A minibinder and its mutants against a 3CxxC-type domain-containing protein

The starting design was a 64-residue, three-helix minibinder that lay with its first helix against a 3CxxC-type domain-containing protein from leotiomyceta. All structures and binding outcomes described here were predicted by computation, and none was measured in an assay.

Target sequence: MAKSKSHNPQGKAPQRKPKKTHSMFTDLHADVSKRLQLDGLTFVFHPQDDDRSCSQEYETFVMGRFECHNAQCRQEGWSSKKIAIVIRMYNTQRYNARVYHQRCRSCKQLSRPILDVESYIDRVTYRLKKWSGIEMEVLSYTGRTGDLPHASALCEGCKAGRCQNRRTGLY

Starting binder sequence: MDEIRFESSEDARINARFFIAWLRRQRERNGSVAQDDLEAFRETFGGLPEEVRAEADSLLSEFQ

Folding the sequences together gives this model.
Amino acid sequence: MAKSKSHNPQGKAPQRKPKKTHSMFTDLHADVSKRLQLDGLTFVFHPQDDDRSCSQEYETFVMGRFECHNAQCRQEGWSSKKIAIVIRMYNTQRYNARVYHQRCRSCKQLSRPILDVESYIDRVTYRLKKWSGIEMEVLSYTGRTGDLPHASALCEGCKAGRCQNRRTGLY
Amino acid sequence: MDEIRFESSEDARINARFFIAWLRRQRERNGSVAQDDLEAFRETFGGLPEEVRAEADSLLSEFQ
């Protein structure tokens, strides 16, 4: 190819494997497990990136940033609040999460995200808790009964006599 | 694909809290929060039912 002169100027970037469009962050499982233990839940990480045998899946976004690893590209990194993630649950308390990569805007090379770890843990643990039937953490002040407390200065519905919508998530 | 769909008002409220937690981490890391990130929050939660909207506005108030 006429365009493919030297593209390893610093001496030997390895081209070991095909560029991936998605990956999993298995090393974050320890953090997910710690968070789940607070609710008495135990899940095992499912090591196969397999979307055909899962019993449930949920698409959402996590946050993070990217670096362009093309040495010939001058793009600095970029941040993203819309890193696509698919959270999956399998039988017998197993889960994983597929995280999609993004392309550098300038050179189009794929880049694996550097995740905001807390956003990943938040999204994954919330979903697993919800699938496990754990009550929502947005329950009232004590988590037992009742409506969320309102400061009337912050709730225009209460000022206008619209407090009849309390406790409902639907209008 | 900009839209995030929520299963319920409770789901939306939790996601608003997650987004706010992320904005706080950006402020700690960078000293400020990008206007585009604040606008993304408003676009995600500003069209929802009043109860969610009021909570989201309250959460965002610390970034004014």

Along binder helix 1, D11, I14 and F18 met the target helix bearing D122, R123, Y126 and R127, while binder F19, W22 and R25 lay over a patch formed by target M63, K81, D116 and E118. In the opening loop, binder I4 and E7 reached target strand residues F61 and Y58. From helix 2, binder D37 and A40 touched target K81. Each mutant was made from, and compared with, the best design so far, called the incumbent.

1. The first mutant carried E3→R and E51→S. Binder E3, in the opening loop, had grazed target F61, and E51 in helix 3 had no lasting contact. The mutant's predicted grip was about as tight as before, so the starting design remained the incumbent. The binder shifted, but neither new residue settled against the target, suggesting that these positions contributed little.

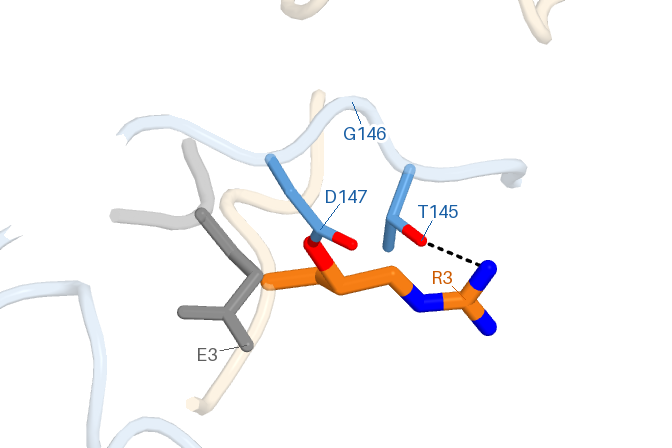
E3→R near target T145, G146 and D147, with the old side chain in gray, the new one in orange and target residues in blue. Dashes in these pictures mark polar contacts in a single prediction; the text counts only contacts that most of the models share.

2. E7→P replaced a glutamate that lay against target Y58 and formed salt bridges with target R127 and K130, while E50→S changed a helix 3 residue outside the interface. As for this pair, the binder was predicted to bind about as well as before, and neither mutation was kept. It adopted a different pose, with P7 just brushing target Y58. The salt bridges were apparently dispensable in that arrangement.

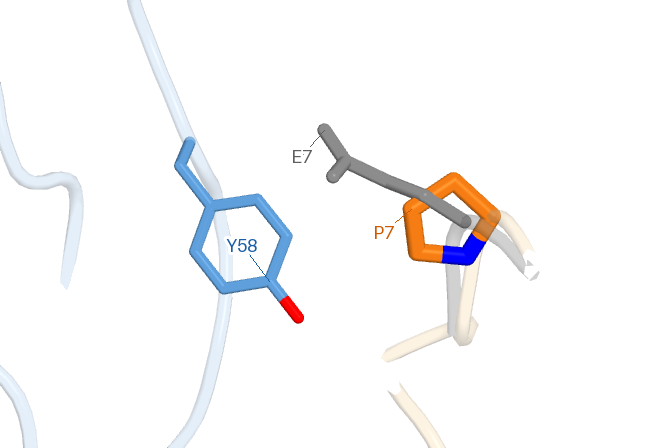
E7→P beside target Y58, with the old binder overlaid on the new pose.

3. D36→T and D37→L removed adjacent acids from helix 2. Binder D37 had formed a salt bridge with target K81, which D36 only skimmed. Following these mutations, the target was expected to be bound far worse than by the incumbent. No reliable pose emerged, although the loss of negative charge beside the lysine was a plausible cause.

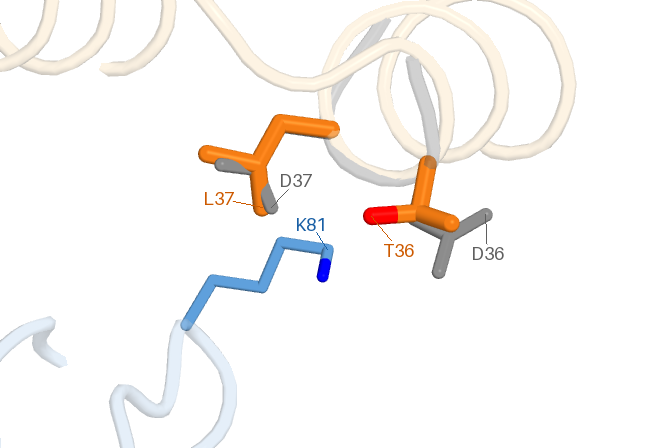
D37→L and D36→T beside target K81, overlaid on the earlier pose.

4. R13→F and F18→E both fell in helix 1. Binder R13 had lightly touched target V138, whereas F18 rested against target D122, R123 and Y126. In this mutant, predicted recognition of the target was far poorer than in the incumbent. The binder could not be placed with confidence. Exchanging an aromatic ring for a carboxylate beside acidic target D122 probably hurt, though the two mutations were not separated.

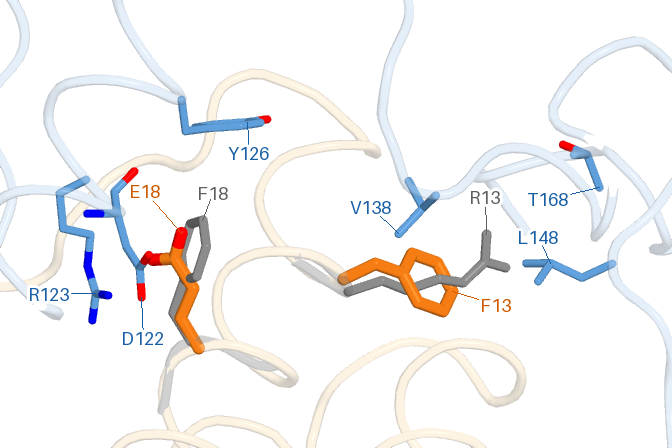
F18→E and R13→F on the earlier pose, with target residues including D122, R123, Y126 and V138.

5. R29→Y and D36→Y introduced two tyrosines. Binder R29, in helix 1, had sat close to the like charge of target R65, and binder D36 had been at the fringe of target K81. The point about this pair was that it greatly weakened the computed interaction. No trustworthy pose was obtained, and the old contacts did not explain the loss, since relieving charge repulsion would ordinarily help.

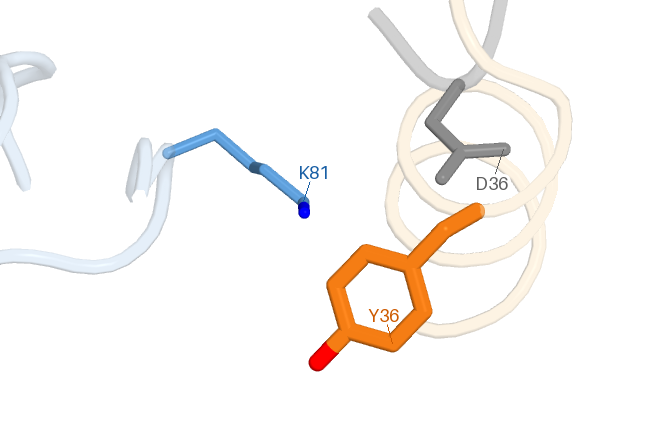
D36→Y beside target K81.

6. The next mutant combined E10→Y and W22→S in helix 1. Binder E10 had grazed target M136 and V138, while W22 lay against target M63, K81 and D116. Its modelled grip was far looser than before, and its position was uncertain. Serine offers little of tryptophan's broad packing surface, which likely mattered, although the tyrosine may also have contributed.

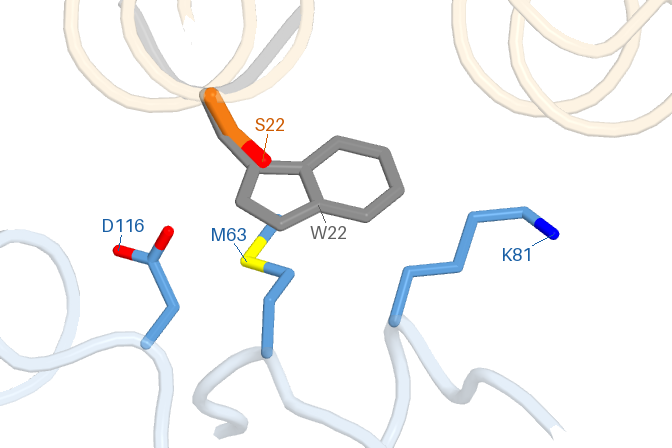
W22→S on the earlier pose, with target M63, K81 and D116.

7. E7→K reversed the charge facing target R127 and K130, and R25→S removed a helix 1 arginine that paired with target D116 and leaned on E118. With these mutations, the binder ended up binding worse in the prediction. No dependable pose was found. Because the loss of binder E7 had been tolerated in mutant 2, the likelier causes were repulsion of the new lysine, loss of the arginine's salt bridge, or both.

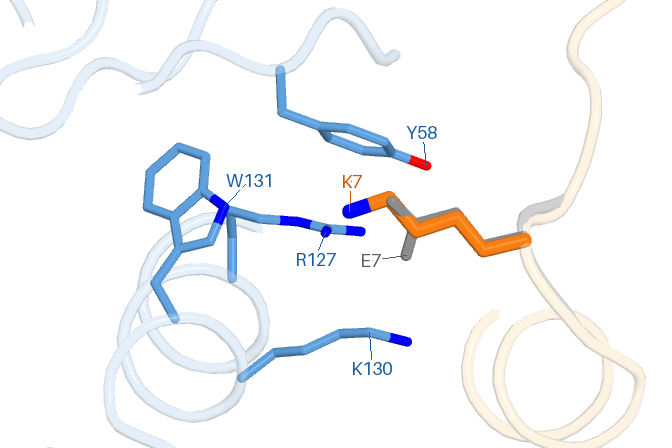
E7→K on the earlier pose, with target Y58, R127, K130 and W131.

8. W22→E put an acid in place of the ring that covered target M63, K81 and D116, and E51→L altered a position with no stable contact. After this change, the target was predicted to be bound worse than by the incumbent. In a shifted pose, binder E22 touched target M63, hydrogen-bonded to S119 and formed a salt bridge with R123. Binder D11, N15 and F19 gained contacts with target Y58, T60 and F61, respectively, but D11 lost its hydrogen bond to target Y126. The new contacts apparently could not make up for that bond and the missing ring.

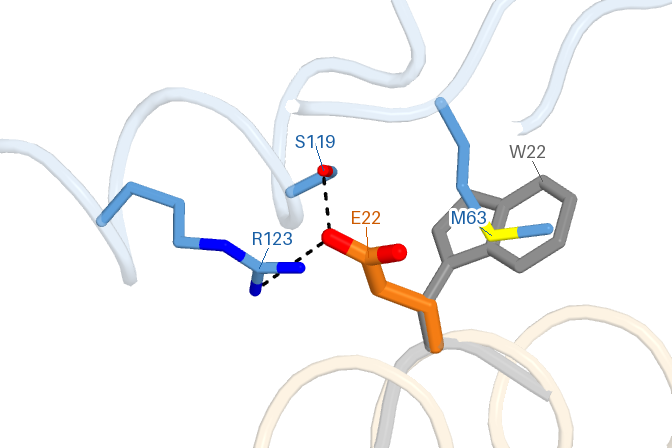
W22→E with target M63, S119 and R123, the old binder overlaid on the new pose.

9. F19→M changed the helix 1 residue resting on target M63, and D37→W replaced the salt-bridge partner of target K81. Computed recognition was poorer in this mutant than in the incumbent. The binder sat differently, with W37 against target M63, S80 and K81, and binder M19 scarcely reaching target K81 and R123. The added bulk seemed not to compensate for the lost charge pair and phenylalanine packing.

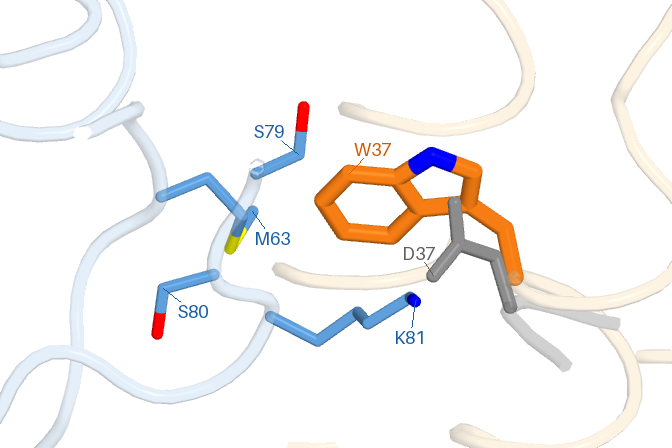
D37→W among target M63, S79, S80 and K81.

10. I14→N and F18→N changed two helix 1 residues, a turn apart, that both pressed on target Y126. Their joint effect was to weaken the predicted interaction greatly. No convincing pose remained. Two small polar amides were presumably poor substitutes for a hydrophobic surface against the tyrosine ring, and the starting design was still the incumbent.

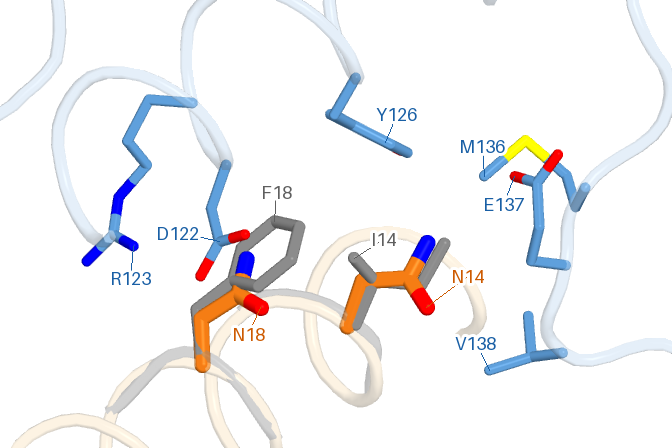
F18→N and I14→N on the earlier pose, with target residues including D122, R123, Y126 and M136.

11. R17→Q in helix 1 was paired with E55→Y in helix 3. Binder R17 had only brushed target V138, and E55 had no persistent contact. This mutant's predicted grip was far tighter than before, and it became the incumbent. The pose shifted, and both new side chains touched target L139 and hydrogen-bonded to its backbone, with binder Y55 also resting on target V138. Together they appeared to secure this target loop, although neither mutation could be credited alone.

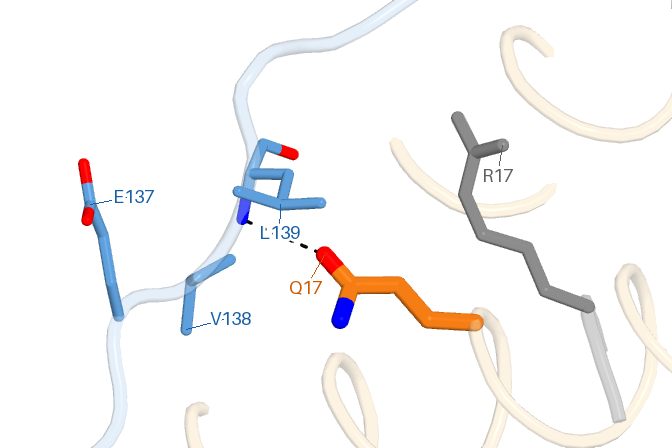
R17→Q beside target E137, V138 and L139.

12. E10→N and D57→Q were added to the new incumbent. There, binder E10 had made glancing contact with target K130, M136 and V138, while D57 in helix 3 had no steady partner. As for this mutant, it was computed to bind better, and both mutations were carried forward. Binder N10 hydrogen-bonded to the backbone of target M136. Elsewhere, binder D2 gained a backbone hydrogen bond with target K82, and binder D11 lost its salt bridge to target R127. Since binder Q57 stayed unengaged, the asparagine's hold on the loop was the likelier cause.

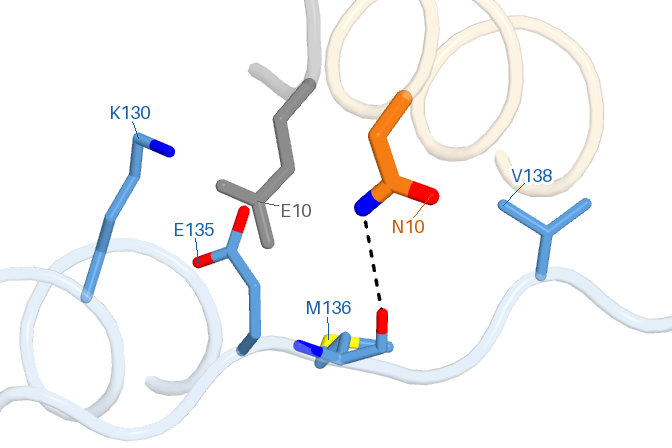
E10→N with target K130, E135, M136 and V138.

13. D11→M replaced a helix 1 aspartate that touched and hydrogen-bonded to target Y126, and A40→N enlarged a helix 2 residue lying against target K81. Following these mutations, the target was expected to be bound far worse than by the incumbent. The pose was unresolved, so the lost hydrogen bond and crowding at the lysine both remained possible explanations.

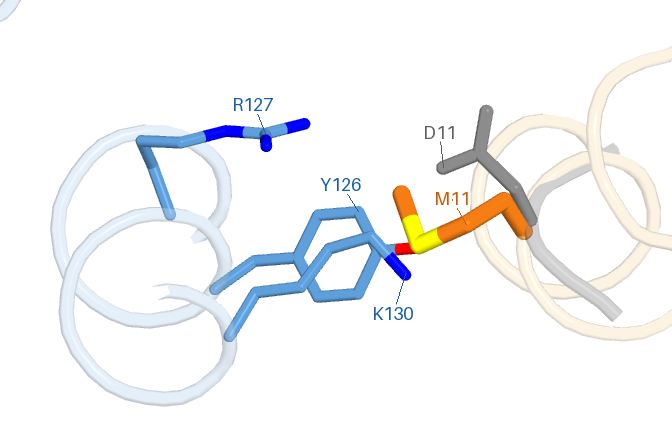
D11→M on the earlier pose, with target Y126, R127 and K130.

14. F19→N removed a ring that now lay against target M63 and K81, and E50→V changed a residue outside the interface. In this mutant, modelled recognition was poorer than in the incumbent. The binder shifted, and N19 hydrogen-bonded to target R123. Binder D11, W22 and F41 also made new interactions with target K130, D116 and M63, respectively. As in mutant 9, the result suggested a preference for an aromatic side chain at binder position 19.

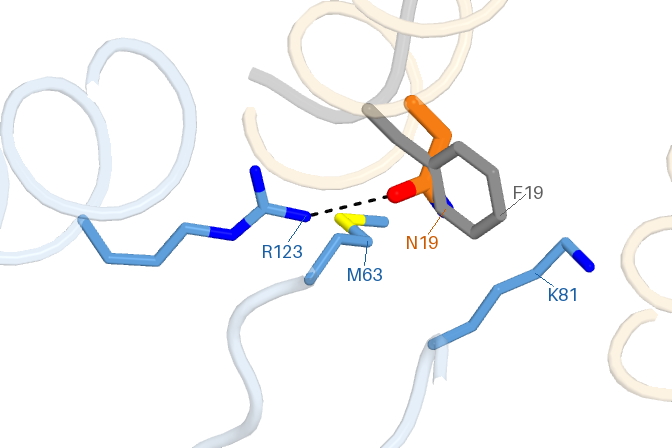
F19→N with target M63, K81 and R123.

15. F18→L trimmed the side chain seated on target D122, R123, Y126 and M136, while E51→D shortened one with no regular contact. The main point was that this pair greatly weakened the predicted interaction. Binder L18 still touched target D122 and R123, but no longer Y126 or M136. The shifted pose added polar interactions at binder D11 and W22, but broke the contacts of binder D2 with target K82 and binder F19 with target K81. Binder position 51 had tolerated serine, so the loss probably arose at position 18, where hydrophobicity alone seemed insufficient.

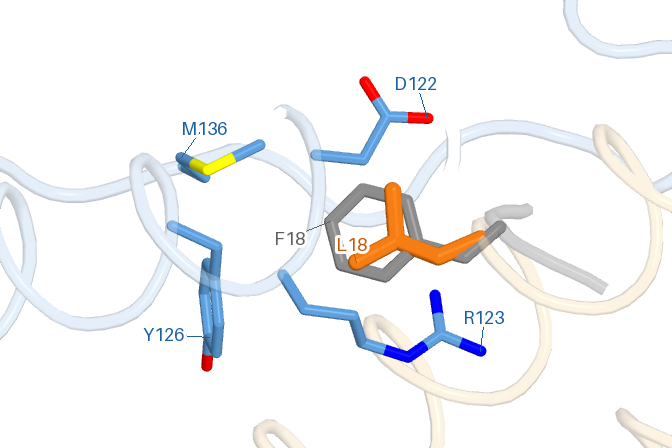
F18→L with target D122, R123, Y126 and M136.

16. F19→W enlarged the ring against target M63 and K81, and S58→Y changed a helix 3 serine that had no settled contact. The mutant's computed grip was neither appreciably tighter nor looser, and the incumbent was retained. Binder W19 kept both contacts, consistent with an aromatic preference. The new tyrosine reached target Y141, while binder D37 stopped packing against target K81, so gains and losses may have cancelled.

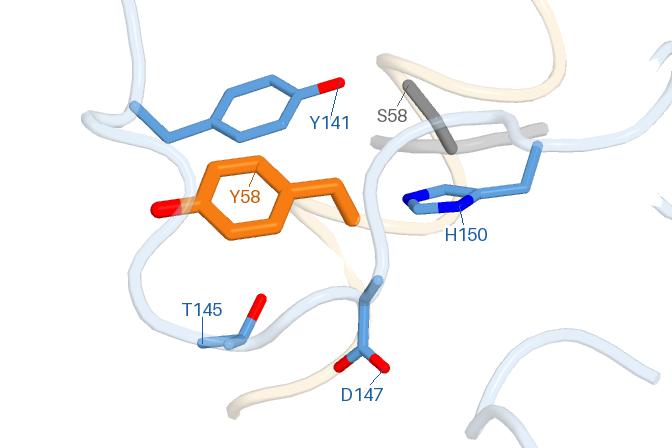
S58→Y with target Y141, T145, D147 and H150.

The best design overall was mutant 12, which differed from the start by E10→N, R17→Q, E55→Y and D57→Q. It was predicted to bind far better than the starting design, and its interface was modelled with confidence.

Final binder sequence: MDEIRFESSNDARINAQFFIAWLRRQRERNGSVAQDDLEAFRETFGGLPEEVRAYAQSLLSEFQ

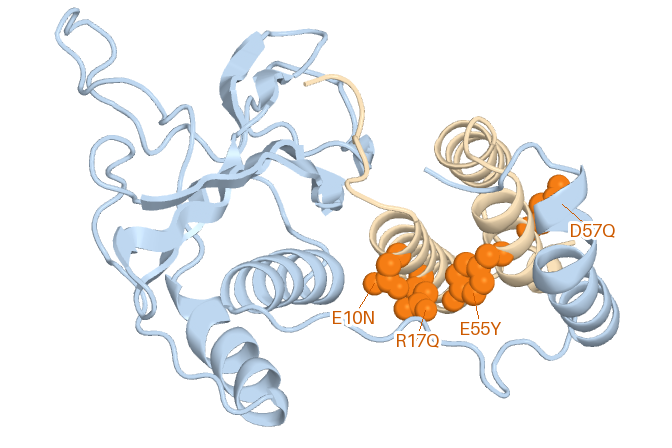
The final complex, with the target in pale blue, the binder in pale orange and side chains that differ from the start as orange spheres.

Against this target, the predictions favored an aromatic face on binder helix 1. Phenylalanine at position 18, supported by I14, covered target Y126 and M136, while binder W22 and an aromatic residue at position 19 covered target M63 and K81. They also favored neutral hydrogen-bonding side chains, binder N10, Q17 and Y55, directed at the backbone of the target loop from M136 to L139. Around these, the best design kept binder D11 bonded to target Y126, binder R25 paired with target D116, and binder D37 and the small A40 beside target K81, although each was tested only alongside another mutation. The changes the predictions disfavored were smaller or nonaromatic residues at binder positions 18, 19 and 22, removal of the acids near target K81, and possibly a positive charge facing target R127 and K130.